A binding site that mixes aromatic rings with charged and polar groups poses a chemical problem: a binder must cover the oily surface without stranding the groups that water would otherwise satisfy. Here the site spanned strands, loops and helices of the filamentation induced by cAMP protein Fic from Halobacteria, possibly a single domain of it.

Target sequence: MVAVLSAWCAVTDNEAHQRANLTVDLREDYQQRYQSERSGNILQLVMQLFEDPYLDVNTAADWLDVEYSTENRLVGQLEEDGILEELTRKKRNRFYRASEVFEIINKPIDQL

Starting minibinder: SESEREKEEEEAIEEMENITEGLIDLIEEALDVKDDDELSKKEKKKKKKEIRKKAKKLKKLFKKYKKHLKGKPSAYIEPLLLFKHLAKLLA

This is the structural model for those sequences.
């Protein structure tokens, strides 16, 4: 179950369906944006954000079984594209939030 | 009174923001421990235990203030997700 649905499972069925539809639409948008990338790594990374909208470079590199420098480039691309927002100000072990995914979880349904 | 409930709610929202900032700090600490190749296995275990103690203090505050935010899950969802993420890093 994606993080969006888990966080809201105590709300009404209508709100749960609306958030699920928004989640599907956002996943399709991200898939369309990244499906033609030379490597499948960036697509796998963005799809993982729907399971957990928080990410650090080392954990993502381990998950994808890639070198740290490769993962750091992918995260930087996603930050530049507006998919990820950095929450830390430190030089290393930077930590990010997928803000569009988080907003589907967090905002009142009438503001989405 | 309604005014007192509104003040308690505003305080709880502010405290959830403080808890969120504290959790991000603990996640940074956990990541520093994970990434530090100079630490022995025993030293990493000790540092993780210290982080868990700090997280337990934040969890007590979270439970205290969540009581004032019933019906407003948007006010506490982020710290809830961050506790989950921190638990994964410390496992």
């Amino acid at each position: 179950m994606v993080a969006v649905l888990s966080a809201w499972c105590a709300v009404t069925d209508n709100e749960a369906h609306q958030r699920a539809n928004l989640t599907v639409d956002l996943r399709e948008d991200y898939q369309q944006r990244y499906q033609s990338e030379r490597s499948g790594n960036i697509l796998q990374l963005v799809m993982q954000l729907f399971e957990d909208p928080y990410l650090d470079v080392n954990t993502a590199a381990d998950w994808l079984d890639v070198e740290y420098s490769t993962e750091n480039r992918l995260v930087g691309q996603l930050e530049e594209d507006g998919i990820l927002e950095e929450l830390t100000r430190k030089k290393r072990n930077r930590f990010y939030r997928a803000s569009e995914v988080f907003e589907i979880i967090n905002k009142p349904i009438d503001q989405l | 009174s309604e005014s007192e409930r509104e003040k308690e709610e505003e305080e709880a929202i502010e405290e959830m923001e403080n808890i969120t900032e504290g959790l991000i700090d603990l996640i940074e600490e956990a990541l520093d421990v994970k990434d530090d190749d100079e630490l022995s296995k025993k030293e990493k275990k000790k540092k993780k235990k210290e982080i868990r103690k700090k997280a337990k203090k934040l969890k007590k505050l979270f439970k205290k203030y969540k009581k004032h935010l019933k019906g407003k899950p948007s006010a506490y969802i982020e710290p809830l997700l961050l506790f989950k993420h921190l638990a994964k890093l410390l496992a």

The structures and binding outcomes are all computed predictions, with no measurements behind them. The 91-residue binder met the target through helix 1 and helix 3, and each variant was built from the running best, initially this starting design. Swaps always refer to binder residues.

## Variant 1

Lys34→Gly and Ser74→Asp came first. Lys34, in helix 1, hydrogen-bonded to target Thr59 and paired with Asp62; Ser74, in helix 3, rested against target Asn106. The variant was predicted to perform on par with the running best, which stayed. Asp74 kept its contact while Gly34 had no steady partner, suggesting that the lysine's bonds were dispensable.

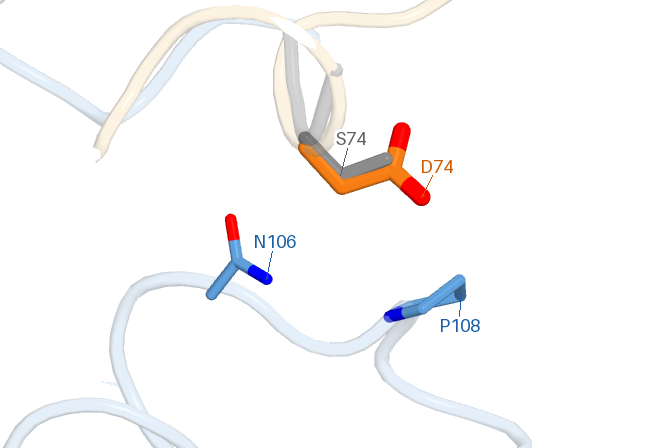
Ser74→Asp near target Asn106 and Pro108, with the old side chain gray, the new one orange and target residues blue. The close-ups each come from a single predicted structure, whose polar contacts are dashed; a bond that most other predictions lack is treated as absent in the text.

## Variant 2

Pro73→Trp and His85→Tyr both altered helix 3. Pro73 lay against target Trp8; His85 bonded to target Asp52 and touched Tyr54 and Phe95. The variant was predicted to bind more tightly and became the running best. Trp73 only grazed target Asn106, but Tyr85 kept the aromatic neighbours, added Leu55 and hydrogen-bonded to both the backbone and side chain of Asp56. Its longer reach and hydroxyl plausibly explained the gain, though neither swap was isolated.

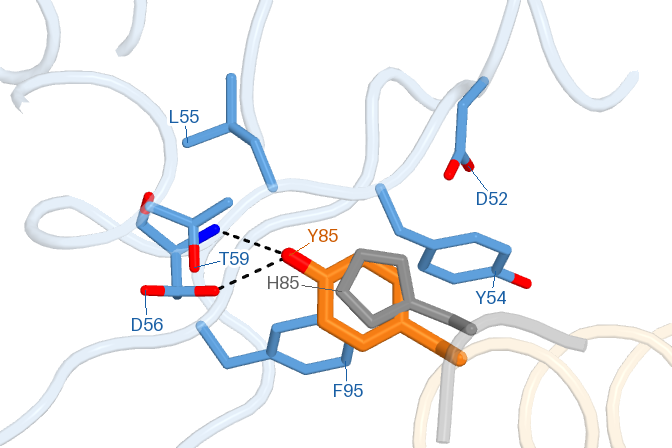
His85→Tyr among target Asp52, Tyr54, Leu55, Asp56, Thr59 and Phe95.

## Variant 3

Leu31→Tyr in helix 1 accompanied Ile77→Val in helix 3. Leu31 touched target Asp56 and Asn93, and Ile77 touched target Phe102 and Asn106. The computed verdict was greatly reduced binding. Tyr31 bonded to Asp56 and met target Arg94 and Phe95, while Val77 lost Phe102. The bulky ring may have disturbed its neighbours, since binder Tyr85 lost target Leu55.

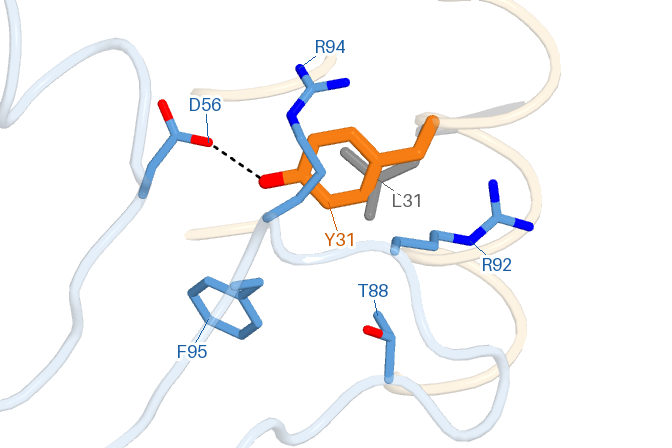
Leu31→Tyr near target Asp56, Arg94 and Phe95, with the old binder overlaid on the new pose.

## Variant 4

Asp32→Met replaced a hydrogen-bond partner of target Asn93, and Leu82→Arg replaced a side chain nestled against target Tyr54 and Phe95. Modelled binding moved sharply downward. Met32 merely brushed target Lys90, while Arg82 lost Phe95 and approached target Arg97. Repulsion between the arginines was a likely cost, possibly compounded by the lost bond.

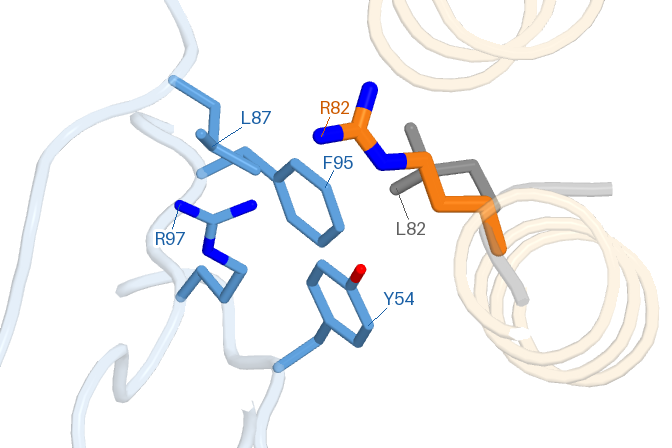
Leu82→Arg beside target Tyr54, Leu87, Phe95 and Arg97.

## Variant 5

Ser74→Thr changed a residue now just skimming target Gln111, and Tyr85→Leu removed the ring bonded to target Asp56. The variant was predicted to perform far worse than the running best. The binder shifted, Thr74 met target Asn106, and Leu85 retained only target Tyr54 and Phe95. Hydrophobic contact alone apparently could not replace the hydroxyl's bonds.

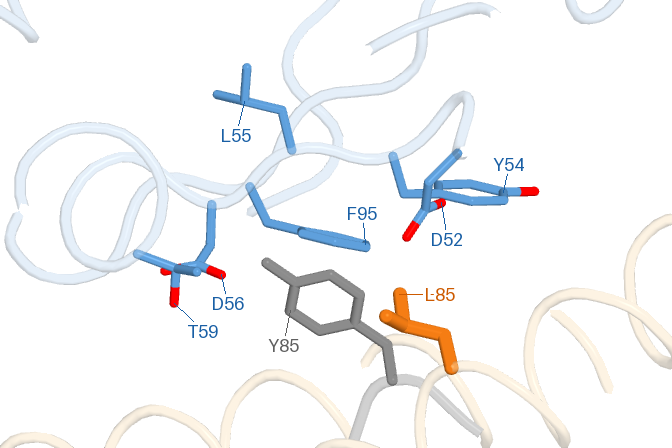
Tyr85→Leu near target Tyr54, Asp56 and Phe95.

## Variant 6

Glu28→Asp and Glu78→Gly shortened two acids. Glu28, in helix 1, touched target loop residues Thr88 and Lys90. Glu78, in helix 3, bonded to target Tyr54, formed a salt bridge with Arg97 and lay against Phe102. The variant was expected to bind less tightly. Asp28 found hydrogen bonds to target Asn93, but Gly78 kept only faint contacts, making the loss of that glutamate the likelier cause.

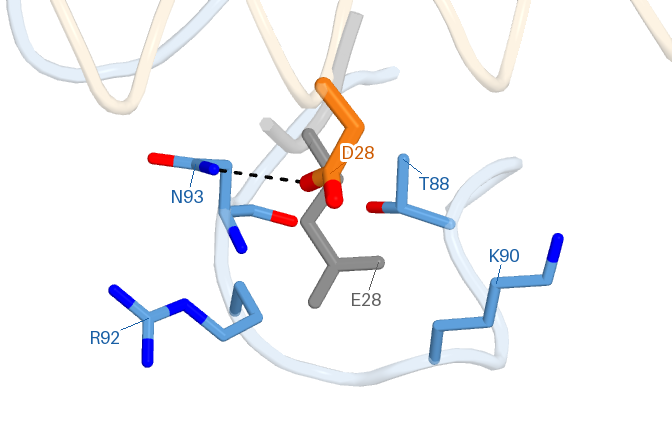
Glu28→Asp beside target Thr88, Lys90, Arg92 and Asn93.

## Variant 7

Leu31→Ile and Ile77→Thr changed the residues touching target Asp56 and Asn93, and target Phe102 and Asn106, respectively. The computed verdict was improved binding, and both swaps were carried forward. Ile31 retained only Asp56 and Thr77 only Asn106, while binder Asp32 gained a salt bridge to target Arg94. A hydroxyl may suit the Asn106 amide, but the contacts did not clearly explain the gain.

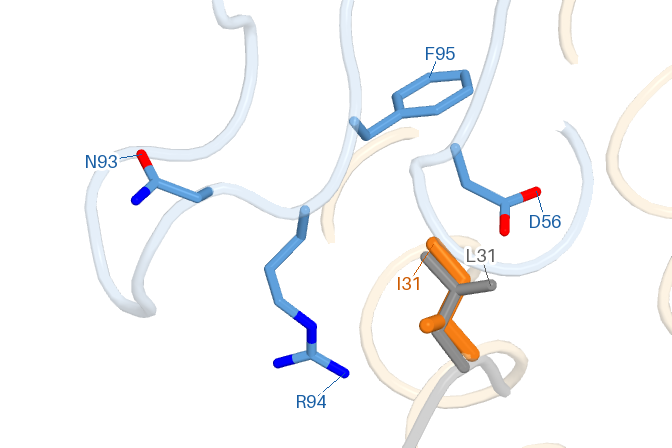
Leu31→Ile near target Asp56, Asn93, Arg94 and Phe95.

## Variant 8

Glu28→Lys and Glu78→Gln replaced acids now paired with target Arg94 and Arg97, respectively. Modelled binding fell below that of the running best. Lys28 merely touched target Lys90, and Gln78 hydrogen-bonded to target Tyr54 and Arg97. Both salt bridges were gone, so charge probably mattered at one position at least.

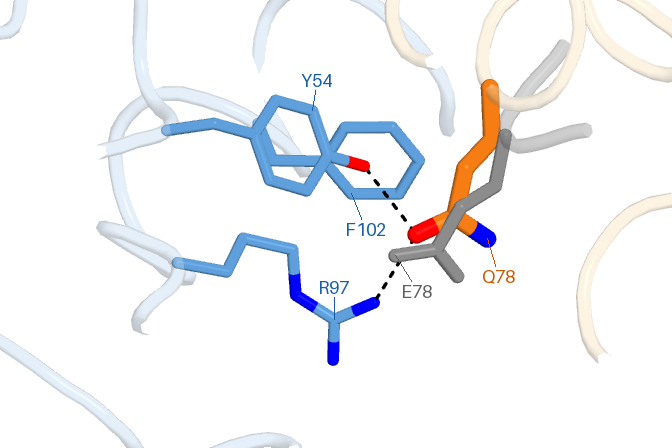
Glu78→Gln beside target Tyr54, Arg97 and Phe102.

## Variant 9

Ile31→Leu restored the original residue beside target Asp56, and Ser74→Phe enlarged one now against target Pro108. Predicted performance matched the running best, which was retained. Leu31 regained target Asn93, and Phe74 found no new partner. Unless the effects cancelled, either aliphatic residue served at 31, hinting that Thr77 had supplied the earlier gain.

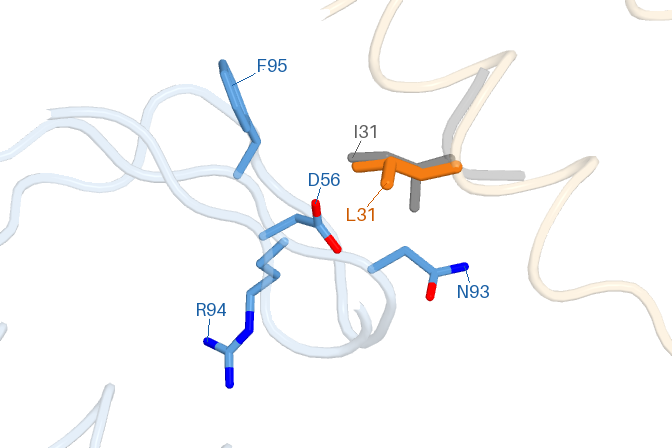
Ile31→Leu near target Asp56, Asn93, Arg94 and Phe95.

## Variant 10

Asp35→Ser changed a helix 1 residue bonded to target Asn58, while Tyr85→His reverted the partner of target Asp56. The variant was expected to bind much less tightly. The binder moved, with Ser35 bonding to target Asn93 and His85 to target Asp52. Histidine made no bond to Asp56, which again pointed to the tyrosine's reach.

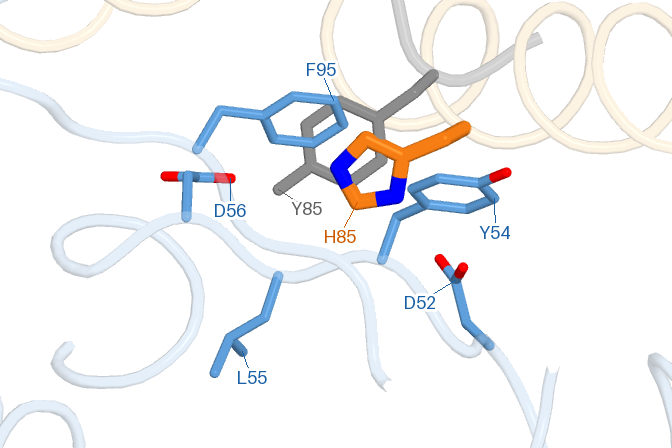
Tyr85→His among target Asp52, Tyr54, Leu55, Asp56 and Phe95.

## Variant 11

Thr77→Ser and Leu89→Val trimmed helix 3, where Thr77 rested against target Asn106 and Leu89 grazed target Asp56 and Thr59. The computed verdict was reduced binding. Ser77 hydrogen-bonded to Asn106, and Val89 only brushed Asp56. The new bond perhaps failed to repay the lost bulk at either position.

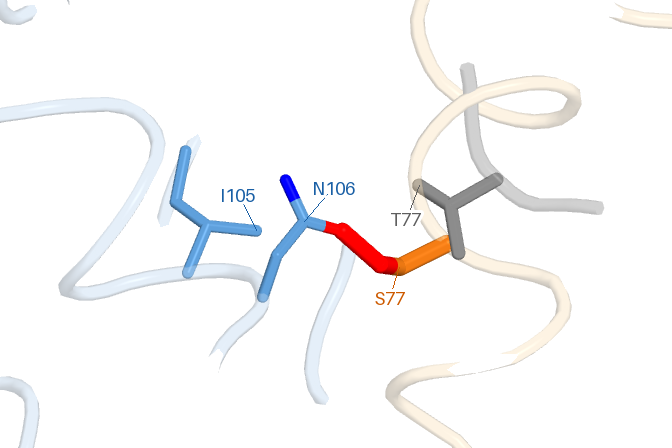
Thr77→Ser beside target Ile105 and Asn106.

## Variant 12

Leu81→Glu altered a helix 3 residue lying against target Tyr54 and Phe102, and Leu89→Ile reshaped the light contact with target Asp56 and Thr59. Modelled binding moved downward. Ile89 remained peripheral, whereas Glu81 lost Phe102 and came close to target Asp52. A carboxylate probably suited neither the rings nor the nearby acid.

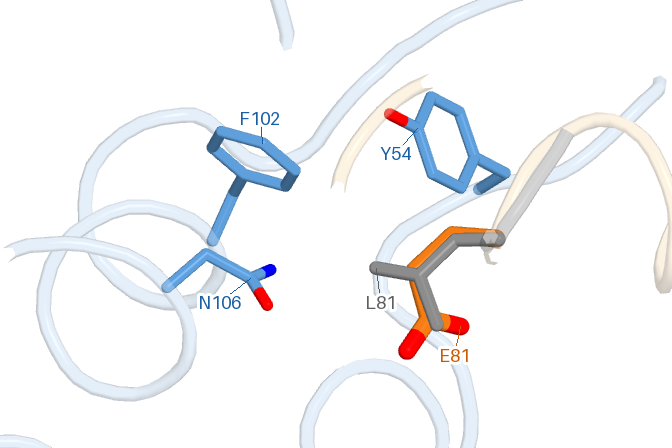
Leu81→Glu near target Tyr54, Phe102 and Asn106.

## Variant 13

Asp32→Trp replaced an acid paired with target Lys91 and Arg94, and Tyr85→Phe deleted the hydroxyl directed at target Asp56. The variant was predicted to perform far worse. Trp32 only leaned on Lys91, while Phe85 kept target Tyr54 and Phe95 without bonding to Asp56. Either loss of polar contacts could have been responsible.

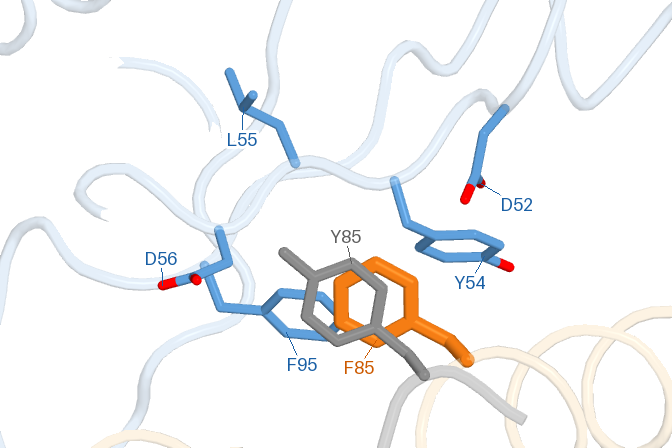
Tyr85→Phe among target Asp52, Tyr54, Leu55, Asp56 and Phe95.

## Variant 14

Tyr85→Phe again removed the partner of target Asp56, this time alongside Glu78→Lys, which reversed the charge paired with target Arg97. The variant was expected to bind far less tightly. Lys78 sat close to the like-charged Arg97 and lost target Tyr54, while Phe85 again made no hydrogen bonds. Repulsion and the missing hydroxyl plausibly both contributed.

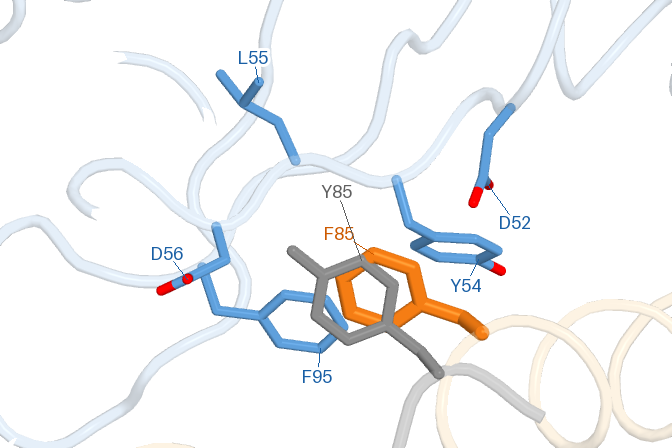
Tyr85→Phe in this variant, near target Tyr54, Leu55, Asp56 and Phe95.

## Variant 15

Glu28→Gly and Asp35→Ala removed two acids from helix 1. Glu28 touched target Thr88, bonded to the Lys91 backbone and paired with Arg94; Asp35 bonded to target Asn58. The computed verdict was improved binding, making this the running best. Gly28 bonded through its backbone to target Lys90, and Ala35 grazed target Asn58 and Asn93. Smaller residues may have let the helix settle against the loop, as binder Ile31 gained target Asn93 and Phe95 and binder Asp32 paired with Lys90.

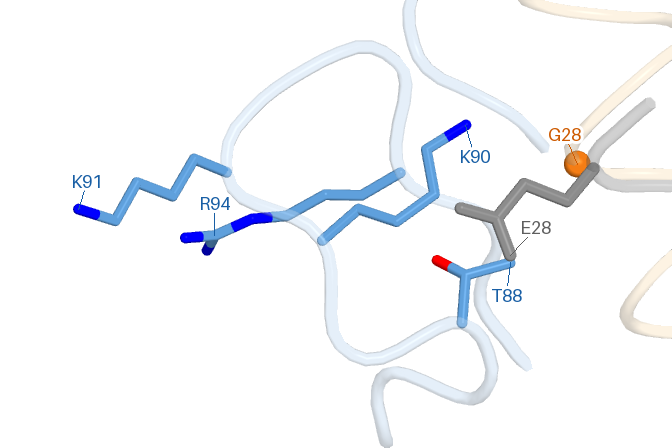
Glu28→Gly beside target Thr88, Lys90, Lys91 and Arg94.

## Variant 16

Glu78→Asn shortened the partner of target Tyr54, Arg97 and Phe102, while Leu82→Ala shrank the side chain against target Tyr54 and Phe95. Modelled binding declined. The binder shifted position, Asn78 bonded to target Asn106 instead, and Ala82 kept only Tyr54. Helix 3 had probably lost its hold on the aromatic patch.

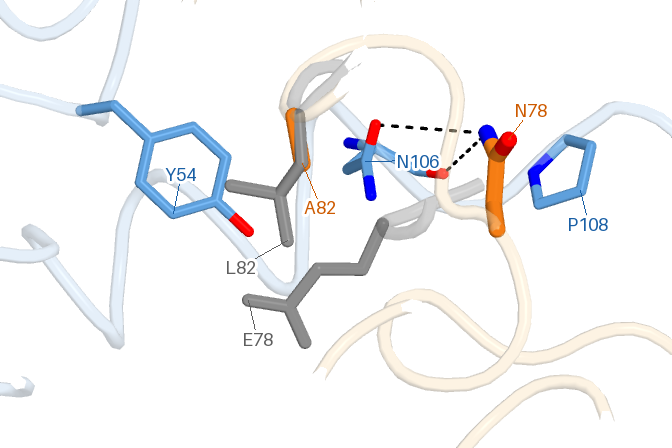
Glu78→Asn and Leu82→Ala near target Tyr54, Asn106 and Pro108, with the old binder overlaid on the new pose.

## Variant 17

Lys72→Val changed a loop residue with no lasting target contact, and Ser74→Asn changed one whose backbone bonded to target Asn106. Predicted performance was level with the running best, which stood. Val72 stayed unengaged, and Asn74 bonded to the Asn106 backbone while binder Trp73 and Thr77 stopped resting against that residue, perhaps an even exchange.

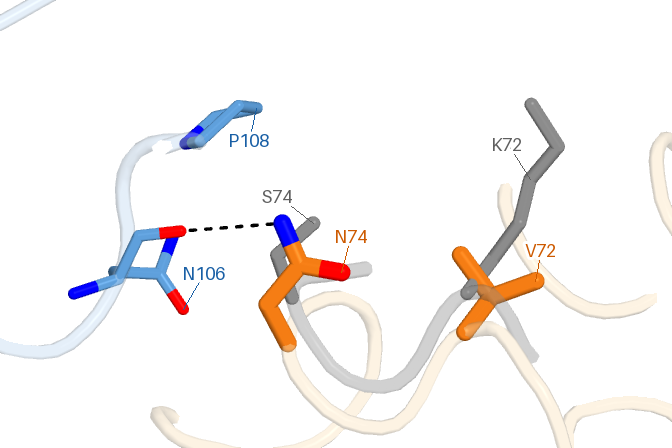
Ser74→Asn and Lys72→Val, with target Asn106 and Pro108.

## What the target wants

The overall best was variant 15, carrying Glu28→Gly, Leu31→Ile, Asp35→Ala, Pro73→Trp, Ile77→Thr and His85→Tyr. It was predicted to bind far better than the starting design, with a confidently modelled interface.

Final sequence: SESEREKEEEEAIEEMENITEGLIDLIGEAIDVKADDELSKKEKKKKKKEIRKKAKKLKKLFKKYKKHLKGKWSAYTEPLLLFKYLAKLLA

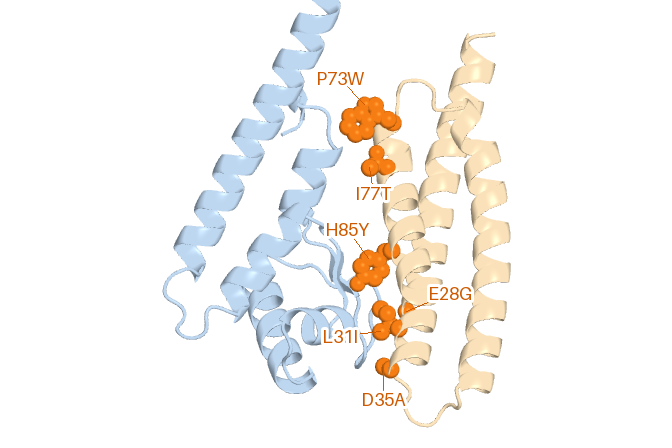
The final complex, with the target pale blue, the binder pale orange and side chains that differ from the start as orange spheres.

Because swaps came in pairs, individual preferences remain inferences. In helix 3, the predictions favored Tyr85, whose ring met target Tyr54 and Phe95 while its hydroxyl reached Asp56; every variant replacing it fared far worse. They also favored hydrophobic Leu81 and Leu82 over the target's rings, acidic Glu78 between target Tyr54 and Arg97, and small, polar Thr77 beside target Asn106. Position 74 tolerated varied side chains.

In helix 1, the predictions favored small residues at 28 and 35, an aliphatic residue at 31 and an acid at 32 facing the target's basic loop. The unchanged Ile24 and Ile27 supplied hydrophobic contacts with target Leu87 and Phe95, respectively. The modelled outcomes argued against a bulky ring at 31, positive charge near target Arg97, an acid at 81 near target Asp52, and loss of the hydroxyl at 85.